Designing a minibinder against the CoA-binding protein of Desulfobacter postgatei

Target sequence, possibly a single domain of the protein: MIQGIVDLAVVTAPINQVPQIIEACAEKGAAGAVIISGGGRETGDQGARIEIQIKAAAGQSGMRIIGPNCIGIAHPPSNLNASHMPGTPAQGRIAFLSQSGSVCASVMDLAEKENLGFSHIVSLGSMLDVDFADMIDYLGVERGVDSVIMYMENMTRIRSFMSAAREVSRIKPVICLKSGLAGTAVYHPGERTGADPSGKARRCRTHEGLF

Starting binder, 74 residues: SYERVTLTHDPKTRKLTARGTDKDGKEEELKSVELPKGVTLDFDENFLIIDVSNLPKDKQVAVIGQILEALKKA

Predicted structure:
């Protein structure tokens, strides 16, 4: 349900309704949407087709999307909680990014018990639009962020990810925990890596060694 | 806060140590954390990849917590 917020929409509706909701948000000038809804690509071809519709709906306006299939985002310094979690975490200077909503929720629970604070918590979900590279580029210039920690299962746009991570790491720690499910590296059709891909098996683009 | 935070890793002890450098160039050793056995690292300056794929998810979360604790006092 849209709450009339102009800058950011938080969407929890069933996935089949989300393309319409995104169109409506774009018409009202929303800059971005956080789509918590599941039922996308993780459920098969029909869900993947709906995600294509969602991206098309957002792309006409330039609206950016986090998700779908995530638990949302939080920005404790501004008391922003656009997530499924009931409380805003304590403020700190660590940004945490997670591809897994369940890991994100577990980390938030652990941090509450241990009184650990964050500058940002971002559950990326399926990364239909905003991914790790986008977030690292953004966080690299944020004055309130001293370090970036992320939980990654797989990635898209590996060239952009490596470039962003290396650039930002010159001034801030960038720590990636890789769960490494059996799978292949994913990159967009037509996107070239910056380096020769001759070491695909050695650079974790095969099932035996991601990174 | 610190102007720069750097990481070092001692593979013999499995300790990951953070150091902060303030605006005046003064360095301070922050906390360190001993990483569990069975993780592998790829380390390039402050860019650290920790392969936790051999750990159950609860231990993966525990490693995240240890890192957060080590870095919170920036």
């Amino acid at each position: 349900m849209i709450q009339g917020i102009v800058d950011l929409a938080v969407v929890t509706a069933p996935i089949n309704q989300v393309p319409q909701i995104i169109e409506a948000c774009a018409e009202k000038g929303a800059a971005g949407a956080v789509i918590i809804s599941g039922g996308g690509r993780e459920t098969g071809d029909q869900g993947a087709r709906i995600e294509i519709q969602i991206k098309a709906a957002a792309g006409q306006s330039g609206m950016r999307i986090i998700g779908p299939n995530c638990i949302g985002i939080a920005h404790p310094p501004s008391n922003l909680n656009a997530s499924h979690m009931p409380g805003t975490p304590a403020q700190g200077r660590i940004a945490f990014l997670s591809q897994s909503g369940s890991v994100c929720a577990s980390v938030m629970d652990l941090a509450e018990k241990e009184n650990l604070g964050f500058s940002h918590i971002v559950s990326l979900g399926s990364m239909l639009d905003v991914d790790f590279a986008d977030m690292i580029d953004y966080l690299g210039v944020e004055r309130g962020v001293d370090s970036v920690i992320m939980y990654m299962e797989n990635m898209t746009r590996i060239r952009s990810f490596m470039s962003a991570a290396r650039e930002v790491s010159r001034i801030k720690p960038v720590i990636c925990l890789k769960s490494g499910l059996a799978g292949t590296a994913v990159y967009h059709p037509g996107e070239r890596t910056g380096a020769d891909p001759s070491g695909k098996a050695r650079r974790c683009r095969t099932h035996e060694g991601l990174f | 806060s610190y102007e720069r935070v750097t990481l070092t890793h001692d593979p013999k002890t499995r300790k990951l140590t953070a150091r902060g450098t303030d605006k005046d160039g003064k360095e301070e050793e922050l906390k360190s954390v001993e990483l569990p056995k069975g993780v592998t690292l790829d380390f390039d300056e402050n860019f650290l990849i920790i392969d936790v794929s051999n750990l159950p998810k609860d231990k993966q979360v525990a490693v995240i917590g240890q890192i957060l604790e080590a870095l919170k006092k920036a």

The site centred on a target strand, V174 to K178, which paired with the backbone of binder residues 46 to 52. On one side, binder F47 rested against the target helix bearing F161, M162, A165 and R166. On the other, the binder's helix laid I64, I67, L68 and L71 into a hydrophobic patch that included target I94, F96, V107, L116, F118, I149, I175 and L177. Throughout, residues numbered 93 or higher belong to the target, and lower ones to the binder.

All structures and binding outcomes here were computed, and none was measured. Each variant was built on the best design so far, the incumbent, and compared with it.

1. V61A+I64W changed the binder's helix, where V61 had touched target S106 and I64 had sat among F96, V107 and L177. The predicted interface was far less stable, and the starting design stayed. W64 reached further, to V103, I149, M150 and Y151, but A61 lost its hold, as did binder K57 on V103 and Q60 on Y151. The bulky indole may have propped the helix away from the target, though the smaller side chain at 61 could share the blame.

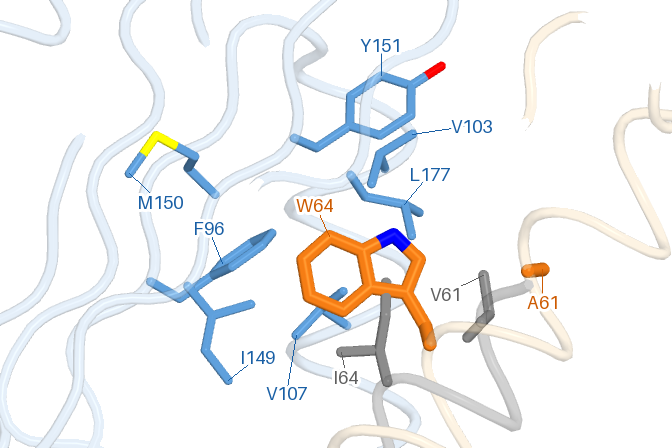
I64W and V61A near target F96, V107, Y151 and L177, with old side chains in gray, new ones in orange and target residues in blue. Throughout, dashed lines are the polar contacts of just the one model drawn; a bond that most other predictions lack is treated as absent in the text.

2. D51Q+L71I replaced an aspartate that grazed target K178 and a leucine that leaned on I149. The modelled grip was about the same, and neither swap was kept. Q51 lay against K178, I71 added I94, and binder K73 formed a salt bridge with D146, while N46 slipped off K172 and I67 off I149. Gains and losses may have cancelled.

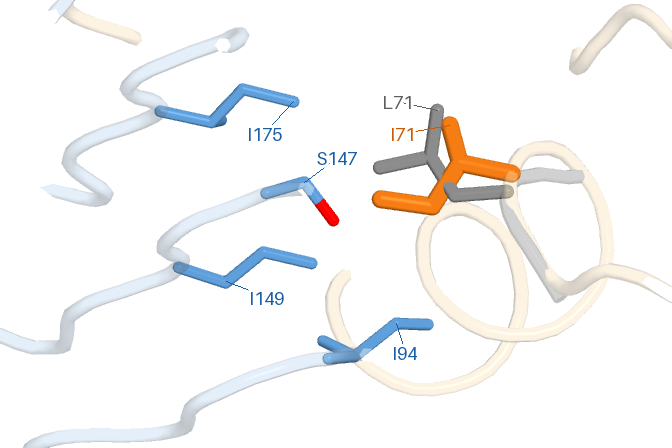
L71I beside target I94, S147, I149 and I175.

3. G65K put a side chain where the helix had only brushed target L110 and L116. According to the prediction, this variant bound no differently from the incumbent, and it was dropped. K65 lay along L110 and made a salt bridge with E114. Such a pair probably earns little when water competes for both charges and a flexible lysine must be pinned down.

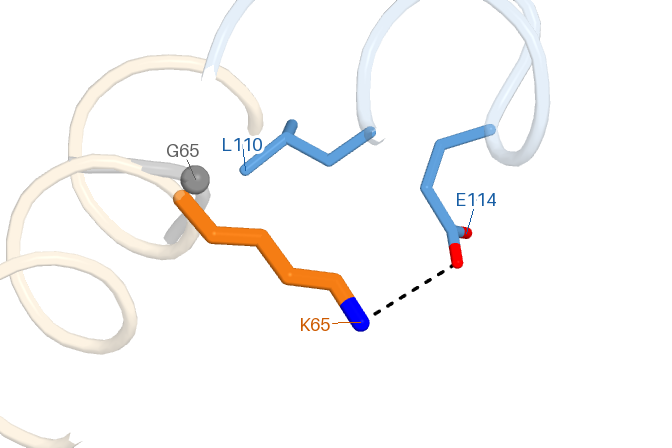
G65K with target L110 and E114.

4. I49K+K57R altered an isoleucine in marginal contact with target C176 and K178, and a lysine resting on V103. The computed interface was about as stable as before, so the incumbent stood. K49 still skimmed C176, and R57 kept V103 while adding a hydrogen bond to S102. Binder I67 gained L177, but N46 lost K172 and F47 lost R166. Position 49 apparently contributed little, and arginine could do the lysine's job at 57.

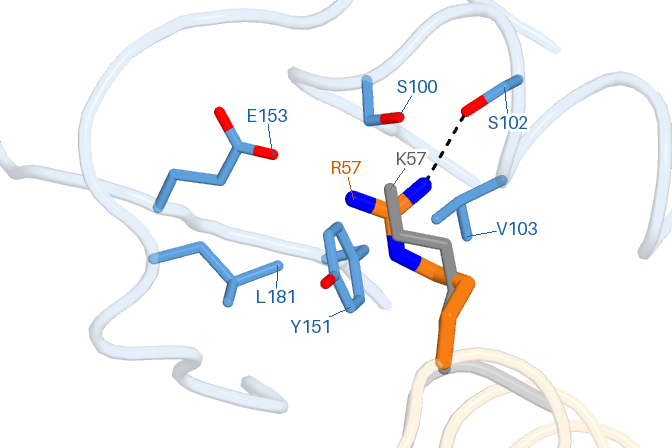
K57R near target S100, S102, V103 and Y151.

5. N46I+V61N exchanged polar and nonpolar character at both positions. N46 had nestled against target S169, K172 and P173, hydrogen bonding to the backbones of S169 and V174, while V61 had touched S106. The binder was predicted to grip far worse, and the pair was discarded. The pose shifted, leaving I46 against S169 and R170 without the asparagine's hydrogen bonds. N61 bonded to S106, but binder L7, I64 and I67 lost hydrophobic contacts, despite some gains elsewhere. Loosening the end of the strand pairing is one plausible cause, although the swaps were not tested separately.

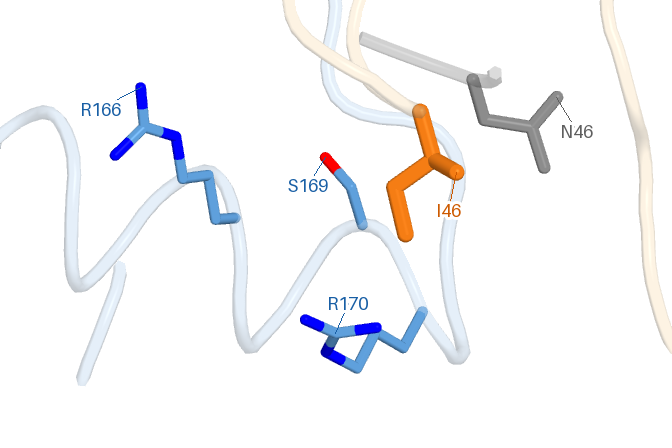
N46I near target R166, S169 and R170, with the old binder laid onto the new pose.

6. F43M changed a strand residue that had no consistent contact with the target. The prediction had this variant binding better, and it became the incumbent. M43 only just reached target P189, while binder D44 lost its salt bridge to R166, and N46 lost both its hydrogen bond to S169 and its contact with K172. These contacts do not explain the gain. The more flexible methionine may have let the binder settle differently.

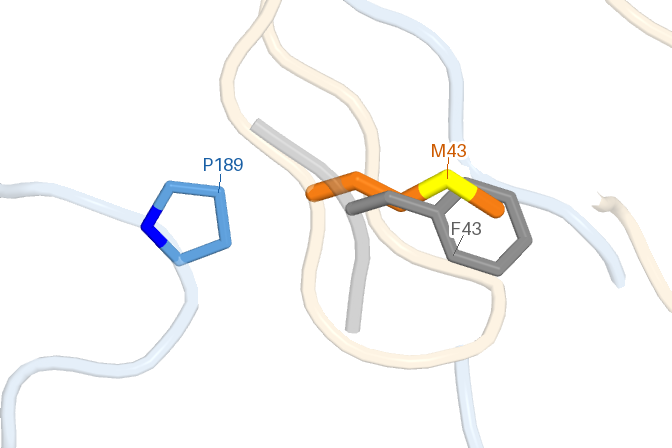
F43M beside target P189.

7. Q60R lengthened a helix residue that lay against target Y151 and hydrogen bonded to it. Predicted stability was essentially unchanged, and the swap was not kept. R60 preserved both interactions and also bonded to S179, while binder S53 bonded to the G180 backbone and K57 to S102. The new bonds perhaps did little more than replace bonds to water.

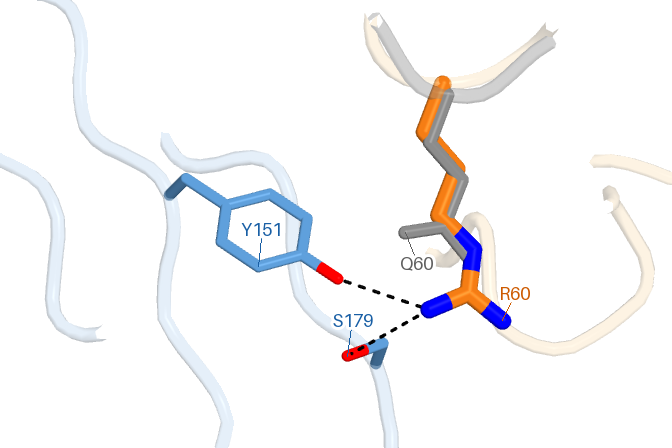
Q60R with target Y151 and S179.

8. V5I+D42S changed a valine touching target P173 and an aspartate that, in the incumbent, lay against H188 and P189. The modelled grip improved, and both swaps joined F43M in the new incumbent. I5 stayed on P173, whereas S42 made no lasting contact. A larger aliphatic group may have covered the proline better, or removing a charge near the target may have helped, but neither swap can be credited alone.

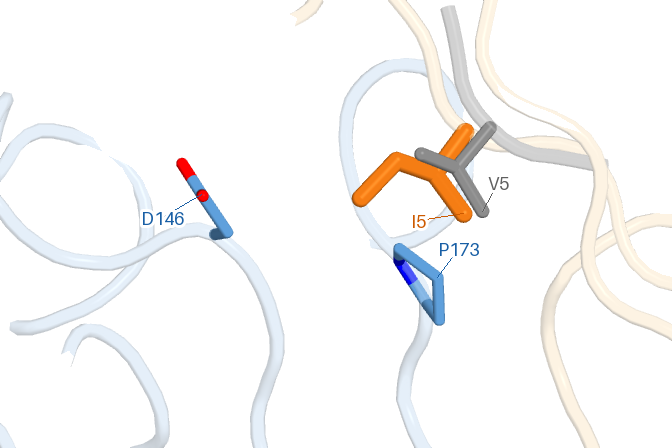
V5I near target D146 and P173.

9. E45K+I49V reversed a loop charge that had no regular partner on the target and trimmed the isoleucine grazing C176 and K178. Predicted binding matched the incumbent's, and both were left behind. K45 found no partner either, and V49 skimmed the same residues. Both side chains seemed peripheral to the interface.

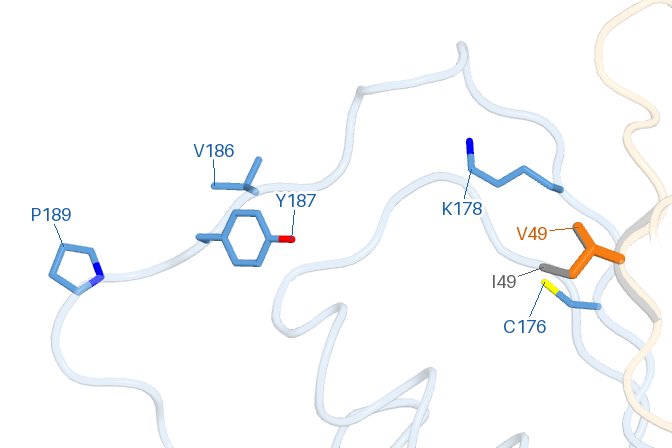
I49V near target C176, K178, V186, Y187 and P189.

10. I5L moved the branch point of the side chain covering target P173. The computed interface was as stable as before, and isoleucine stayed. L5 kept P173 and also touched D146, suggesting that either shape could cover the proline ring.

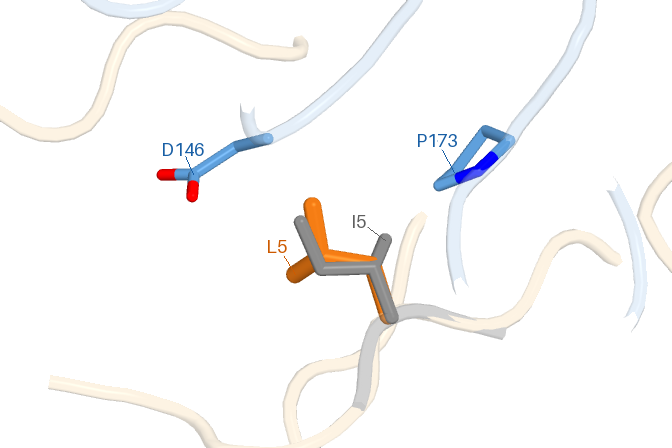
I5L with target D146 and P173.

11. S42D+F47L restored aspartate where serine had no persistent contact, and shrank the phenylalanine lodged against target F161, M162, A165 and V174. The binder was expected to grip less well, so the incumbent held. D42 did not regain its earlier contacts. L47 touched A165, R166 and V174 but no longer reached F161 or M162, and binder S53 lost a backbone hydrogen bond that the incumbent made to K178. Leucine probably underfilled the hydrophobic recess, though the returning charge may also have cost something.

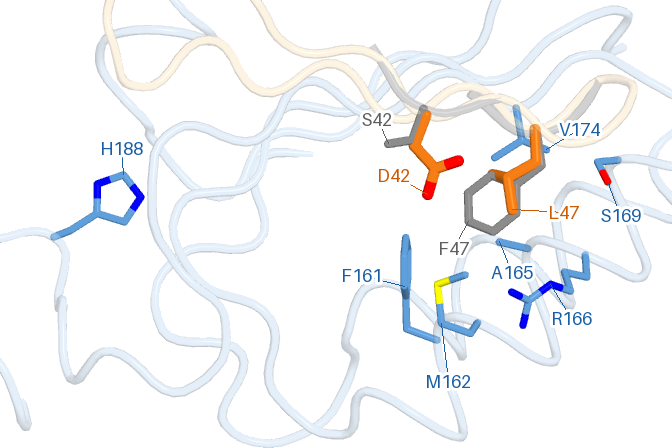
F47L and S42D near target F161, M162, A165, V174 and H188.

12. S42N+L48R changed the same free serine and a leucine in the paired strand, whose side chain covered target I175. According to the prediction, this variant bound far worse, and it was set aside. N42 remained out of contact. R48 kept the backbone bonds to V174 and C176 but gave up I175, and the bond from S53 to K178 was again lost. The likelier culprit was a charge placed against a hydrophobic surface, although it was not tested alone.

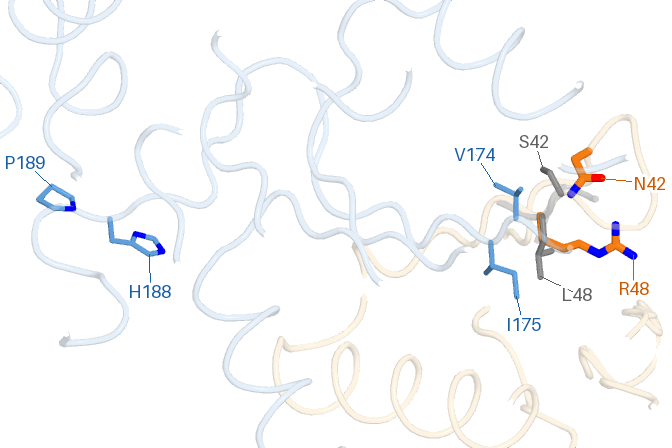
L48R and S42N near target V174, I175, H188 and P189.

13. K57E reversed the charge of the residue resting on target V103. Modelled stability hardly moved, and lysine was retained. E57 kept V103 and hydrogen bonded to S102, just as arginine had. The sign of the charge apparently mattered little here, perhaps because all these side chains offer methylene groups to the valine.

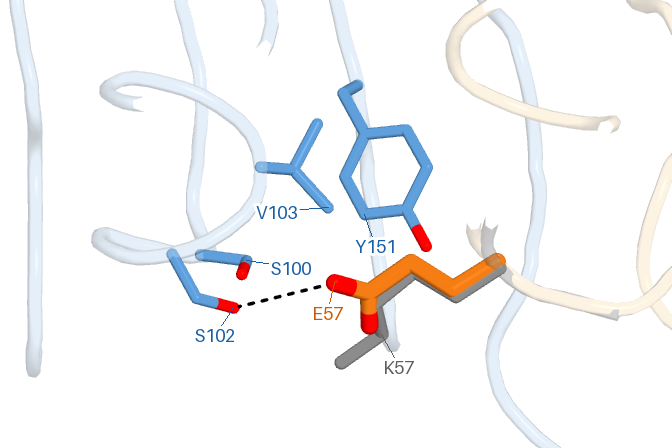
K57E near target S100, S102, V103 and Y151.

14. N46T+K57V introduced beta-branched residues at both positions. N46 had touched target S169 and P173 and paired with the V174 backbone, while K57 had rested on V103. The predicted grip was far weaker, and neither swap survived. T46 kept those contacts and even added hydrogen bonds to S169 and K172, whereas V57 scarcely reached V103. The contacts hardly explain so large a drop. Valine is short and a poor helix former, but branching at 46 may also have strained the loop, since the I46 variant fared badly too.

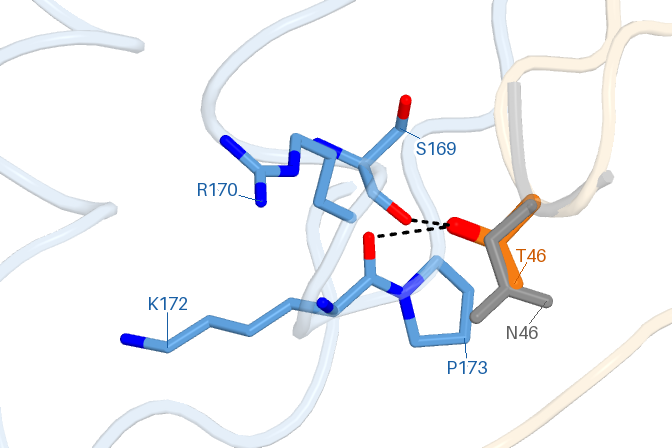
N46T with target S169, R170, K172 and P173.

15. S53W enlarged a loop residue that touched target S179 and made a backbone hydrogen bond to K178. The variant was predicted to bind much like the incumbent, and it was not adopted. W53 lay against S179 and L181, but the backbone bond disappeared, possibly offsetting the extra packing.

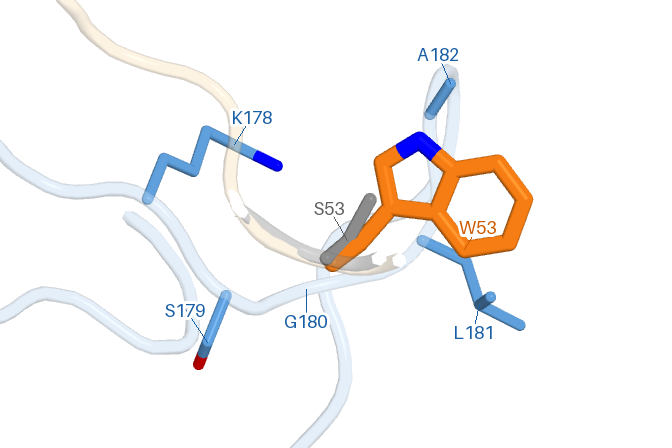
S53W near target K178, S179, G180, L181 and A182.

The best design was variant 8, carrying V5I+D42S+F43M. It was predicted to bind far better than the start, with a confidently modelled interface.

Final binder: SYERITLTHDPKTRKLTARGTDKDGKEEELKSVELPKGVTLSMDENFLIIDVSNLPKDKQVAVIGQILEALKKA

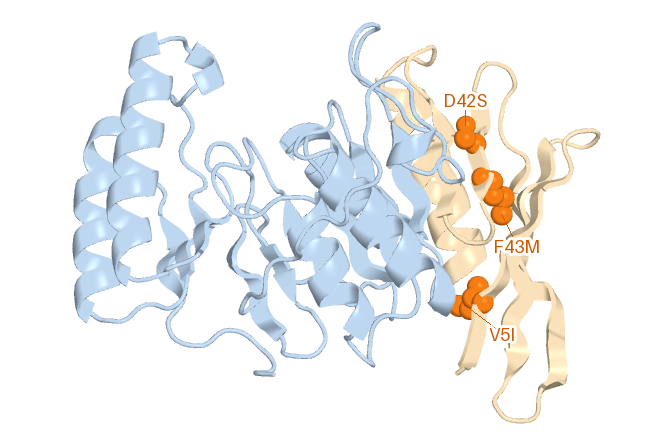
The whole final complex, with the target in pale blue, the binder in pale orange and the side chains that differ from the start as orange spheres.

For this target, the predictions favored a binder that paired its backbone, from residue 46 to 53, with target V174 to K178 and flanked that pairing with well-fitted hydrophobic side chains. That meant phenylalanine at binder 47 against F161 and M162, leucine at 48 over I175, and isoleucine or leucine at 5 on P173. The helix presented aliphatic residues at 61, 64, 67, 68 and 71, a hydrogen-bonding residue at 60 for Y151, and a long side chain of either charge at 57 for V103. Asparagine at 46, methionine at 43 and serine at 42 belonged to the favored combination, although the contacts left their advantage unclear.

The predictions argued against branching at 46, a smaller residue at 47, charge at 48, valine at 57, alanine or asparagine at 61, and tryptophan at 64, with the caveat that each came paired with another swap. Extra salt bridges and hydrogen bonds around the rim brought no predicted gain.